# Substitutions in a minibinder against DNA polymerase III subunit chi

The starting design is a 69-residue, three-helix minibinder set against the chi subunit of DNA polymerase III from Alphaproteobacteria.

Target: MNEGKDPSQLSVHAEAALLQIDFYHLRNADLATPLAMLAHKTVASGHKLLILAHEDSHVAISERLWTFRPDSFLAHAADENEGHENAQIWLTSDVAVNQIDARFLALTAGLEPPEVQKFDRVFNLFDGTSEVSVSAARDSWKRWSGKEDVACRYFAQDDQGRWSQKK

Starting binder: DLQREVDEFHADEDEDPNETPAARRRRRRRENERFDRENEALLREAMEEAGGDVELGYILFFLALLFRN

Co-folded model of the target and the binder:
């Protein structure tokens, strides 16, 4: 039996979730500040955020999340302190440990797991002063920006640290 | 020079062998103008929400950019 002669006869117009990957080209290495702002907005919007970062960055990011604003604590869990099933933010070095079932993912330090397509929104934050980080971000942009099921946007900071969308 | 950094980051997108240099310039100009209008609209809304607090306005602008579709 040959393959069906009408492979385009899809029984369902899939409500395919469009993966959106936003690239944030920072002027400096302070990713913790924009991560805290992103986490705040994510929680305020009723979503959960997974933050992928090298373990040696977890303390700095965690401290910023706790101190983001005097009256705003961004409660979060980390890999070694599991047990907060109601946490809305999870800081991890391995996205396979997604115990809060987050649909939003923040990437740092050029990390990009194969699981990125399992998320609805991905935020790729990268240090524009690091040639390695910029190169990794450019590779990621090239990998995803032409894909039909993926929407990519690119934001950069001017000399005064003001953001704007450039692509 | 922000625009130069942006152009360098996206240089691969401008290597369409079937696009003439003149067509590339026109496409880039239209894209820049579109983003400028969109950025200005979001910034205006954020500044109105901030009620004259310029620093708050830019914070609100960034937060709006994070979740814009």
């Amino acid at each position: 039996m040959n393959e069906g002669k009408d492979p385009s006869q899809l029984s369902v117009h899939a409500e395919a979730a469009l993966l959106q990957i936003d690239f944030y080209h920072l002027r400096n290495a302070d990713l913790a500040t924009p991560l805290a702002m992103l986490a705040h907005k994510t929680v305020a919007s009723g979503h959960k955020l997974l933050i992928l970062a090298h373990e040696d960055s977890h303390v700095a990011i965690s401290e910023r999340l706790w101190t983001f604003r005097p009256d705003s604590f961004l409660a979060h869990a980390a890999d070694e302190n599991e047990g907060h099933e109601n946490a809305q933010i999870w800081l991890t070095s391995d996205v396979a440990v997604n115990q809060i079932d987050a649909r939003f993912l923040a990437l740092t330090a050029g990390l990009e797991p194969p699981e990125v397509q399992k998320f609805d929104r991905v935020f790729n934050l990268f240090d524009g002063t690091s040639e390695v980080s910029v190169s990794a971000a450019r590779d990621s942009w090239k990998r995803w920006s032409g894909k039909e099921d993926v929407a990519c946007r690119y934001f950069a900071q001017d000399d005064q640290g003001r953001w704007s969308q450039k692509k | 020079d922000l625009q130069r950094e942006v152009d360098e980051f996206h240089a691969d997108e401008d290597e369409d062998p079937n696009e003439t240099p003149a067509a590339r310039r026109r496409r880039r100009r239209r894209e820049n103008e579109r983003f400028d209008r969109e950025n200005e609209a979001l910034l205006r809304e954020a500044m109105e929400e901030a009620g004259g607090d310029v620093e708050l306005g830019y914070i609100l602008f960034f937060l709006a950019l994070l979740f814009r579709n």

In binder helix 1, Phe9 nestles among target Phe126, Val134, Trp141 and Tyr154. Helix 2 lies along the target's C-terminal strand. Helix 3 presses Phe62, Leu66 and Phe67 into a largely hydrophobic surface that includes target Tyr24, Met37, Leu38 and Phe123. All structures and outcomes here are computed rather than measured, and real binding may differ.

## Step 1: Phe35→Val

Binder Phe35, in helix 2, rests against target Gln165, Lys166 and Lys167. Introducing Phe35→Val decreases predicted affinity. The variant cannot be placed reliably, but valine may be too short to cover this strand.

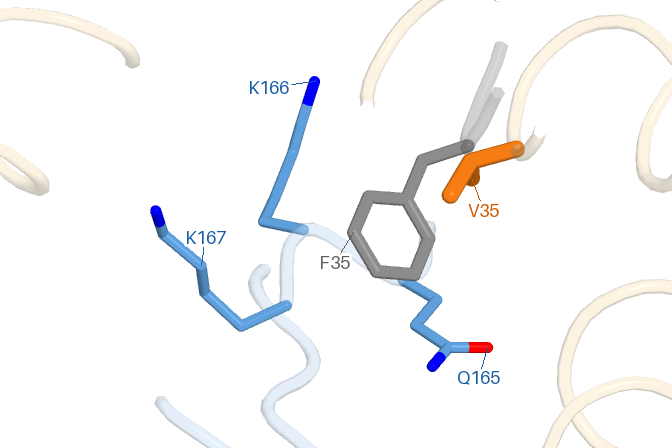
Phe35→Val overlaid on the earlier pose, with the old side chain gray, the new one orange, and target Gln165, Lys166 and Lys167 blue. Only one of the repeated predictions is pictured each time, with dashes for its possible hydrogen bonds; the text follows the consensus of the predictions, so the two can differ.

## Step 2: His10→Phe + Phe35→Ala

Binder His10, in helix 1, hydrogen-bonds to target Trp141 and touches Tyr154 and Lys167; binder Phe35 covers the C-terminal strand. The pair appears to impair predicted binding. No dependable pose emerges. Step 1 casts suspicion on shortening position 35, though the effects are not separated here.

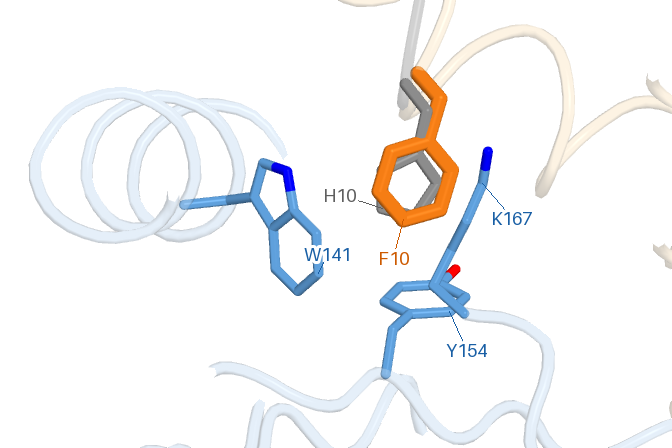
His10→Phe beside target Trp141, Tyr154 and Lys167.

## Step 3: Leu2→Ser + Phe67→Asn

Binder Leu2, in helix 1, touches target Gln157, Asp158 and Lys166, while binder Phe67 sits among target Lys41, Thr42, Ser45, Phe104 and Phe123. The prediction for this pair: probable impairment. Its placement is uncertain. Both substitutions trade hydrophobic bulk for smaller polar groups, so either could be responsible.

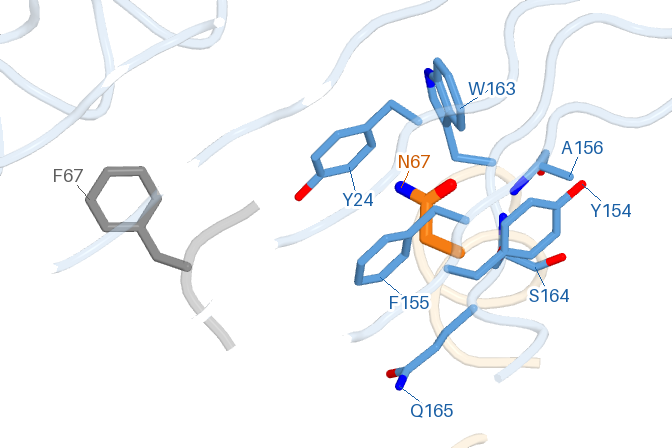
Phe67→Asn overlaid on the earlier pose, with target residues including Tyr24, Phe155 and Trp163.

## Step 4: His10→Phe

Binder His10, hydrogen-bonded to target Trp141, now changes alone. With His10→Phe, computed binding comes out stronger than for the starting design, making this the running best. Phenylalanine gives up the hydrogen bond but still meets target Trp141, Tyr154 and Lys167, and a nonpolar ring probably suits those aromatic neighbors better. Elsewhere, binder Asp36 gains a salt bridge to target Lys166.

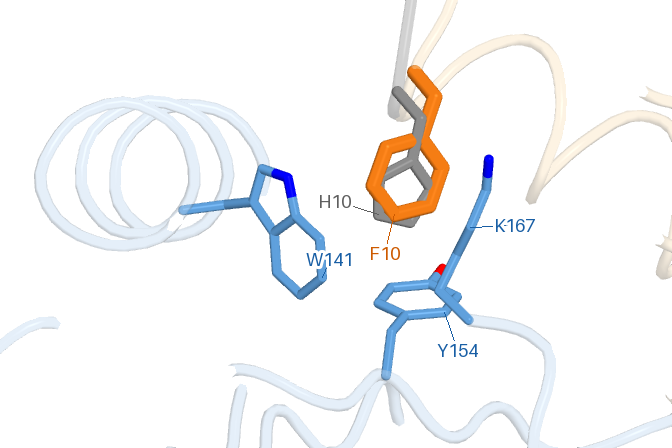
His10→Phe with target Trp141, Tyr154 and Lys167.

## Step 5: Phe35→Leu + Arg68→Lys

Binder Phe35 lies on the C-terminal strand. Arg68, in the binder's tail, hydrogen-bonds to target Gln165 and makes a backbone hydrogen bond with target Arg153, close to that residue's like charge. Introducing both substitutions leaves predicted affinity about unchanged, and neither is kept. Leucine reaches the same strand residues and lysine retains the hydrogen bonds, suggesting that each can stand in for the original.

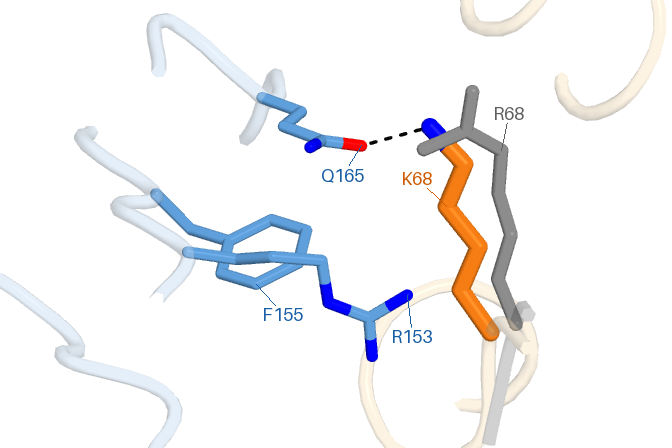
Arg68→Lys with target Arg153, Phe155 and Gln165.

## Step 6: Phe35→Leu + Leu63→Phe

The strand-covering Phe35 now changes with Leu63 of binder helix 3, which touches target Met37 and Lys41. The pair appears to impair modelled binding. Leu35 again holds its contacts, but Phe63 keeps only Lys41, and binder Phe62 loses target Tyr24 and Pro34. The bulkier ring may unsettle helix 3, although it is never tested alone.

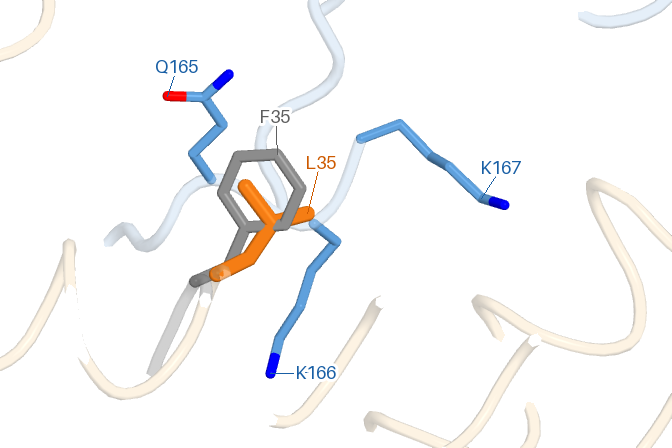
Phe35→Leu with target Gln165, Lys166 and Lys167.

## Step 7: Leu2→Asn + Phe62→Tyr

In the running best, Leu2 touches target Ala156, Asp158 and Lys166, and binder Phe62 fits among target Tyr24, Pro34, Met37 and Trp163. The prediction for this pair: probable impairment, and a large one. No trustworthy pose results. Burying a tyrosine hydroxyl could be costly, as could losing the leucine.

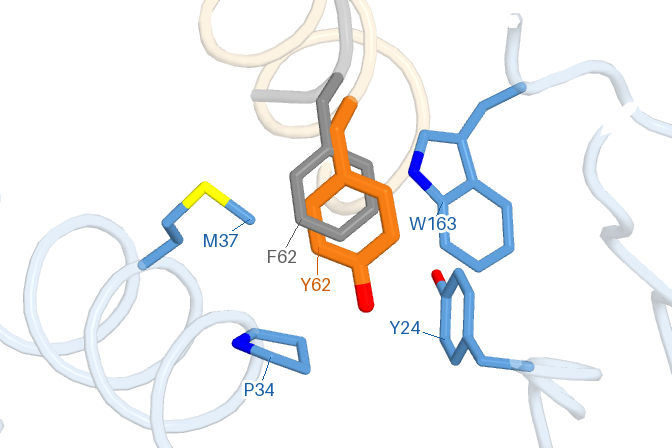
Phe62→Tyr with target Tyr24, Pro34, Met37 and Trp163.

## Step 8: Leu43→Glu + Val54→Glu

Neither Leu43, in binder helix 2, nor Val54, in helix 3, contacts the target consistently. With both changed to glutamate, predicted binding comes out far stronger than for the running best, so both are carried forward with Phe10.

Glu43 forms a salt bridge with target Arg162, while Glu54 finds no lasting partner. Binder Asn39 also hydrogen-bonds to the side chain of target Gln165, and binder Tyr58 reaches target Gln160. The new charge pair is a plausible cause, but the credit cannot be divided between the substitutions.

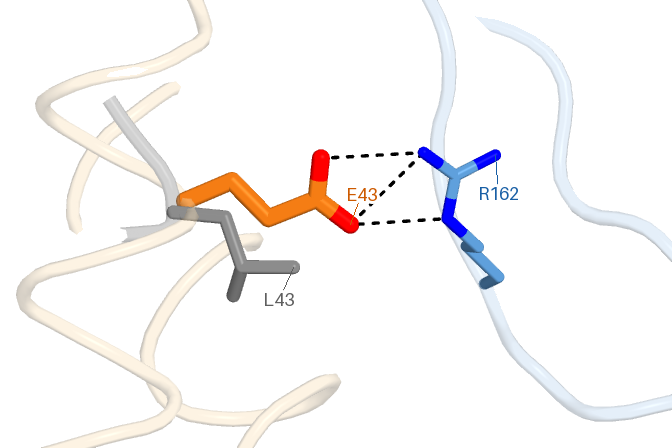
Leu43→Glu with target Arg162.

## Step 9: Asn32→Asp

Binder Asn32, in helix 2, only grazes target Gln165 and Lys166. Introducing Asn32→Asp sharply decreases predicted affinity. The aspartate makes no persistent contact with the target, and the contacts do not explain so large a loss.

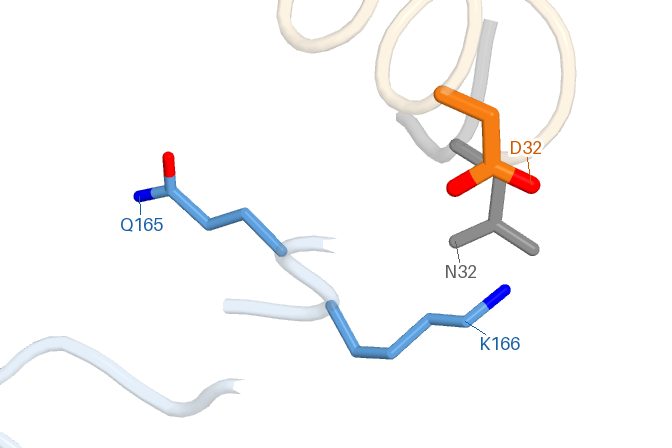
Asn32→Asp with target Gln165 and Lys166.

## Step 10: Glu5→Lys

Binder Glu5, in helix 1, hydrogen-bonds to target His25. Glu5→Lys appears to impair computed binding severely. Lysine leans against His25 and bonds instead to the backbone of target Gln157, while binder Asn39 and Tyr58 lose their step 8 gains. Reversing the charge may be unfavorable against a target face rich in lysine and arginine.

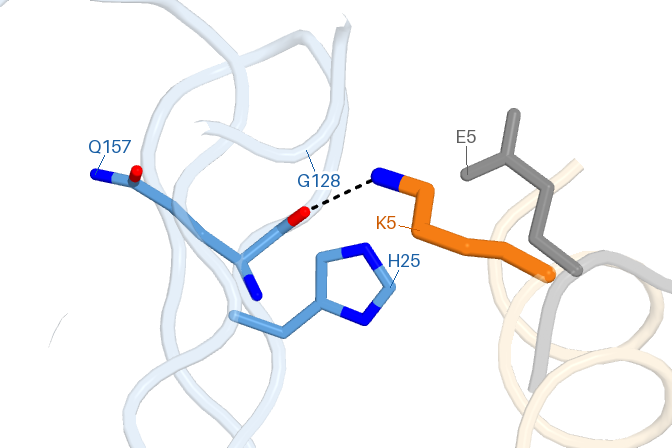
Glu5→Lys with target His25, Gly128 and Gln157.

## Step 11: Gln3→Tyr + Glu13→Leu

Binder Gln3, in helix 1, hydrogen-bonds to target Lys166, and Glu13, in the following loop, to target Trp141. The prediction for this pair: probable severe impairment. Tyr3 merely brushes Lys166, Leu13 lies against target Arg138, Trp141 and Lys142, and binder Phe9 loses contact with Trp141. The added nonpolar contact seemingly cannot repay the lost hydrogen bonds.

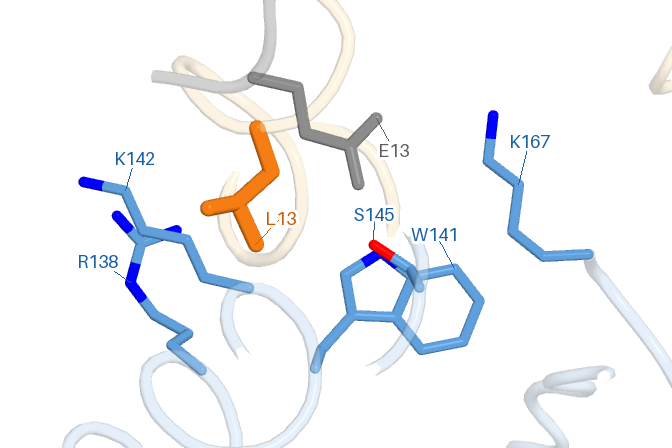
Glu13→Leu with target residues including Arg138, Trp141 and Lys142.

## Step 12: Arg68→His

Binder Arg68 still has its backbone hydrogen bond with target Arg153, despite their like charges. With Arg68→His, modelled binding comes out far weaker than for the running best. Histidine keeps that bond and removes the close charge pairing, but binder Tyr58 loses target Gln160 and Gly161. Given the tolerance of lysine in step 5, a long, flexible side chain may matter here.

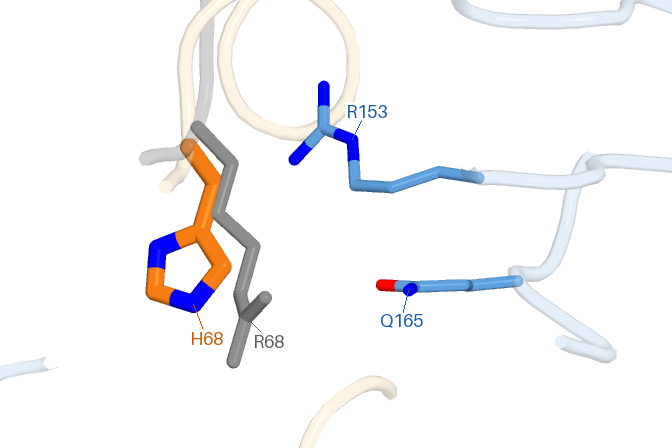
Arg68→His with target Arg153 and Gln165.

## Step 13: Phe10→Ile

Binder Phe10 sits against target Trp141, Tyr154 and Lys167. Introducing Phe10→Ile greatly decreases expected affinity. The binder's position becomes uncertain. Since histidine and phenylalanine both fit here, a flat ring seems to supply something that a branched hydrophobic side chain cannot.

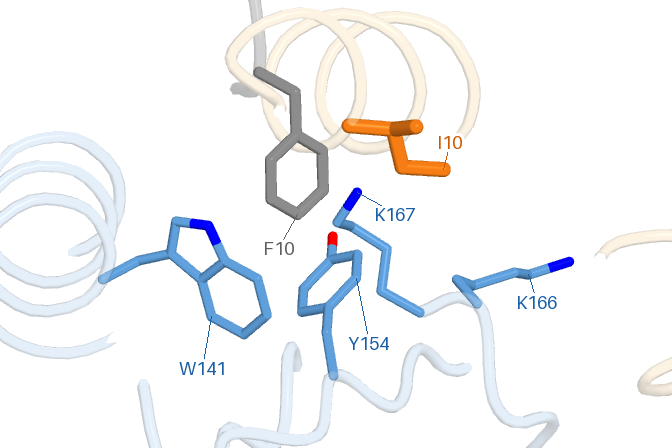
Phe10→Ile with target Trp141, Tyr154, Lys166 and Lys167.

## Step 14: Glu13→Val

Binder Glu13, the loop residue hydrogen-bonded to target Trp141, now changes alone. Glu13→Val appears to impair predicted binding greatly. Valine touches target Trp141 and Lys142, but its side chain cannot hydrogen-bond. Together with step 11, this suggests that the spot favors a polar acceptor.

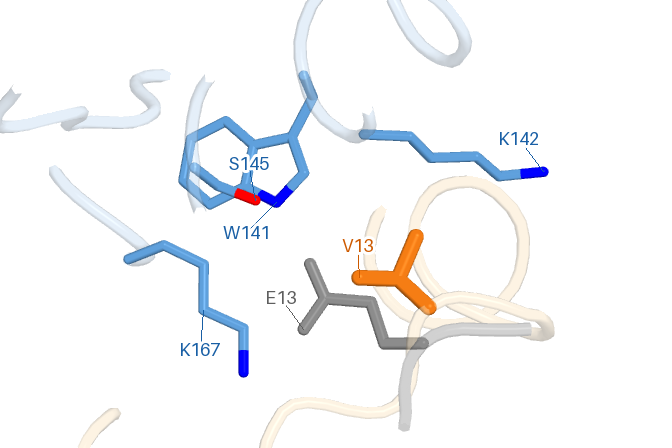
Glu13→Val with target Trp141, Lys142, Ser145 and Lys167.

## Step 15: Phe35→Ser + Asn69→Gln

Binder Phe35 spans target Gln165 to Lys167, while the binder's terminal Asn69 skims target Arg153. The prediction for this pair: probable impairment, by a wide margin. Ser35 exchanges broad contact for a hydrogen bond to the Gln165 backbone, and Gln69 stays peripheral. Lost bulk at position 35 is the likelier cause, in line with step 1.

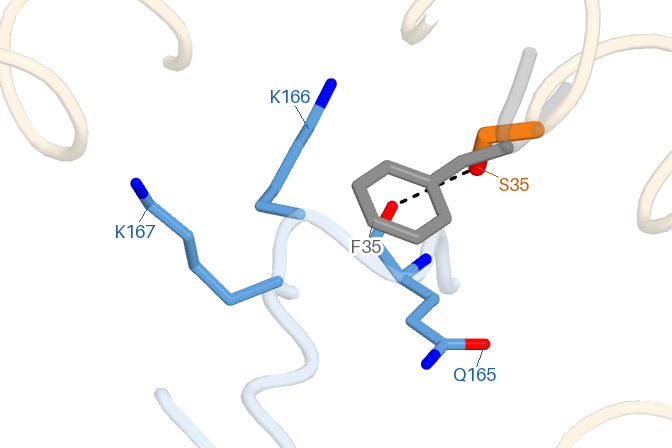
Phe35→Ser with target Gln165, Lys166 and Lys167.

## Step 16: Phe62→Asp

Binder Phe62 occupies the patch formed by target Tyr24, Pro34, Met37 and Trp163. With Phe62→Asp, computed binding comes out far weaker than for the running best. Aspartate hardly reaches target Met37, Lys41 and Trp163, and binder Glu43 loses its salt bridge. A short, charged group probably leaves this hydrophobic patch unfilled.

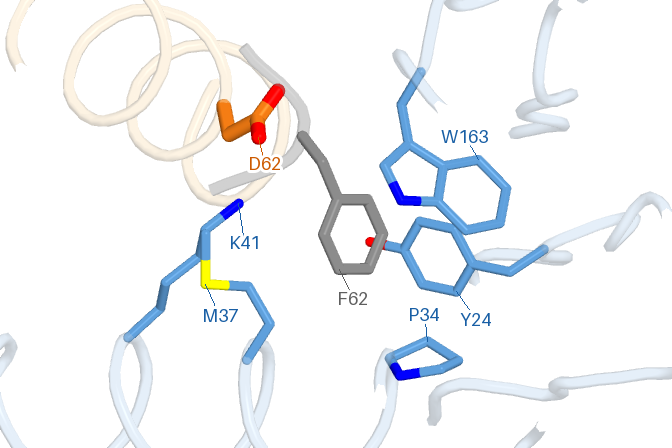
Phe62→Asp with target Tyr24, Pro34, Met37, Lys41 and Trp163.

## The overall best: His10→Phe + Leu43→Glu + Val54→Glu

The design from step 8 is the overall best, predicted to bind far better than the start.

Final binder: DLQREVDEFFADEDEDPNETPAARRRRRRRENERFDRENEALEREAMEEAGGDEELGYILFFLALLFRN

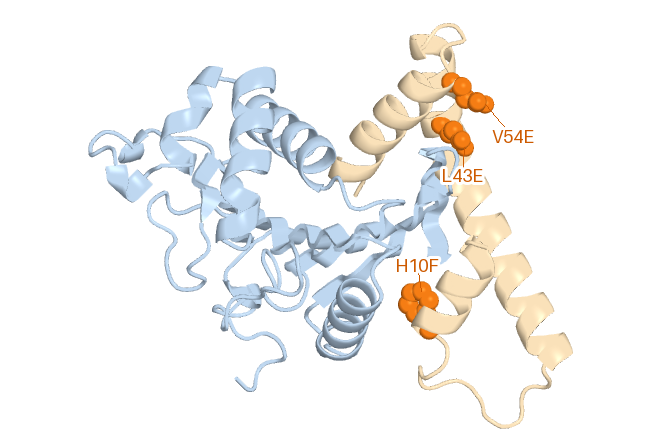
The final complex, with the target pale blue, the binder pale orange and the substituted side chains as orange spheres.

## What this target wants from a binder

The predictions favor hydrophobic anchors on every binder helix. In helix 1, these are aromatic rings at positions 9 and 10, against target Trp141 and Tyr154. In helix 2, position 35 calls for phenylalanine, or perhaps leucine, over the target's C-terminal strand. In helix 3, Phe62, Leu66 and Phe67 cover the surface around target Tyr24, Met37 and Phe123, though only Phe62 is tested alone.

Around these anchors, the predictions favor acidic binder residues: Glu5 by target His25, Glu13 by target Trp141, and Glu43 (introduced with Glu54) by target Arg162. They also favor keeping binder Asn32, and arginine or possibly lysine at position 68.

On the same computed evidence, the binder should avoid small residues at 35, aspartate at 32 or 62, isoleucine at 10, lysine at 5, aliphatic residues at 13, histidine at 68 and probably extra bulk at 63.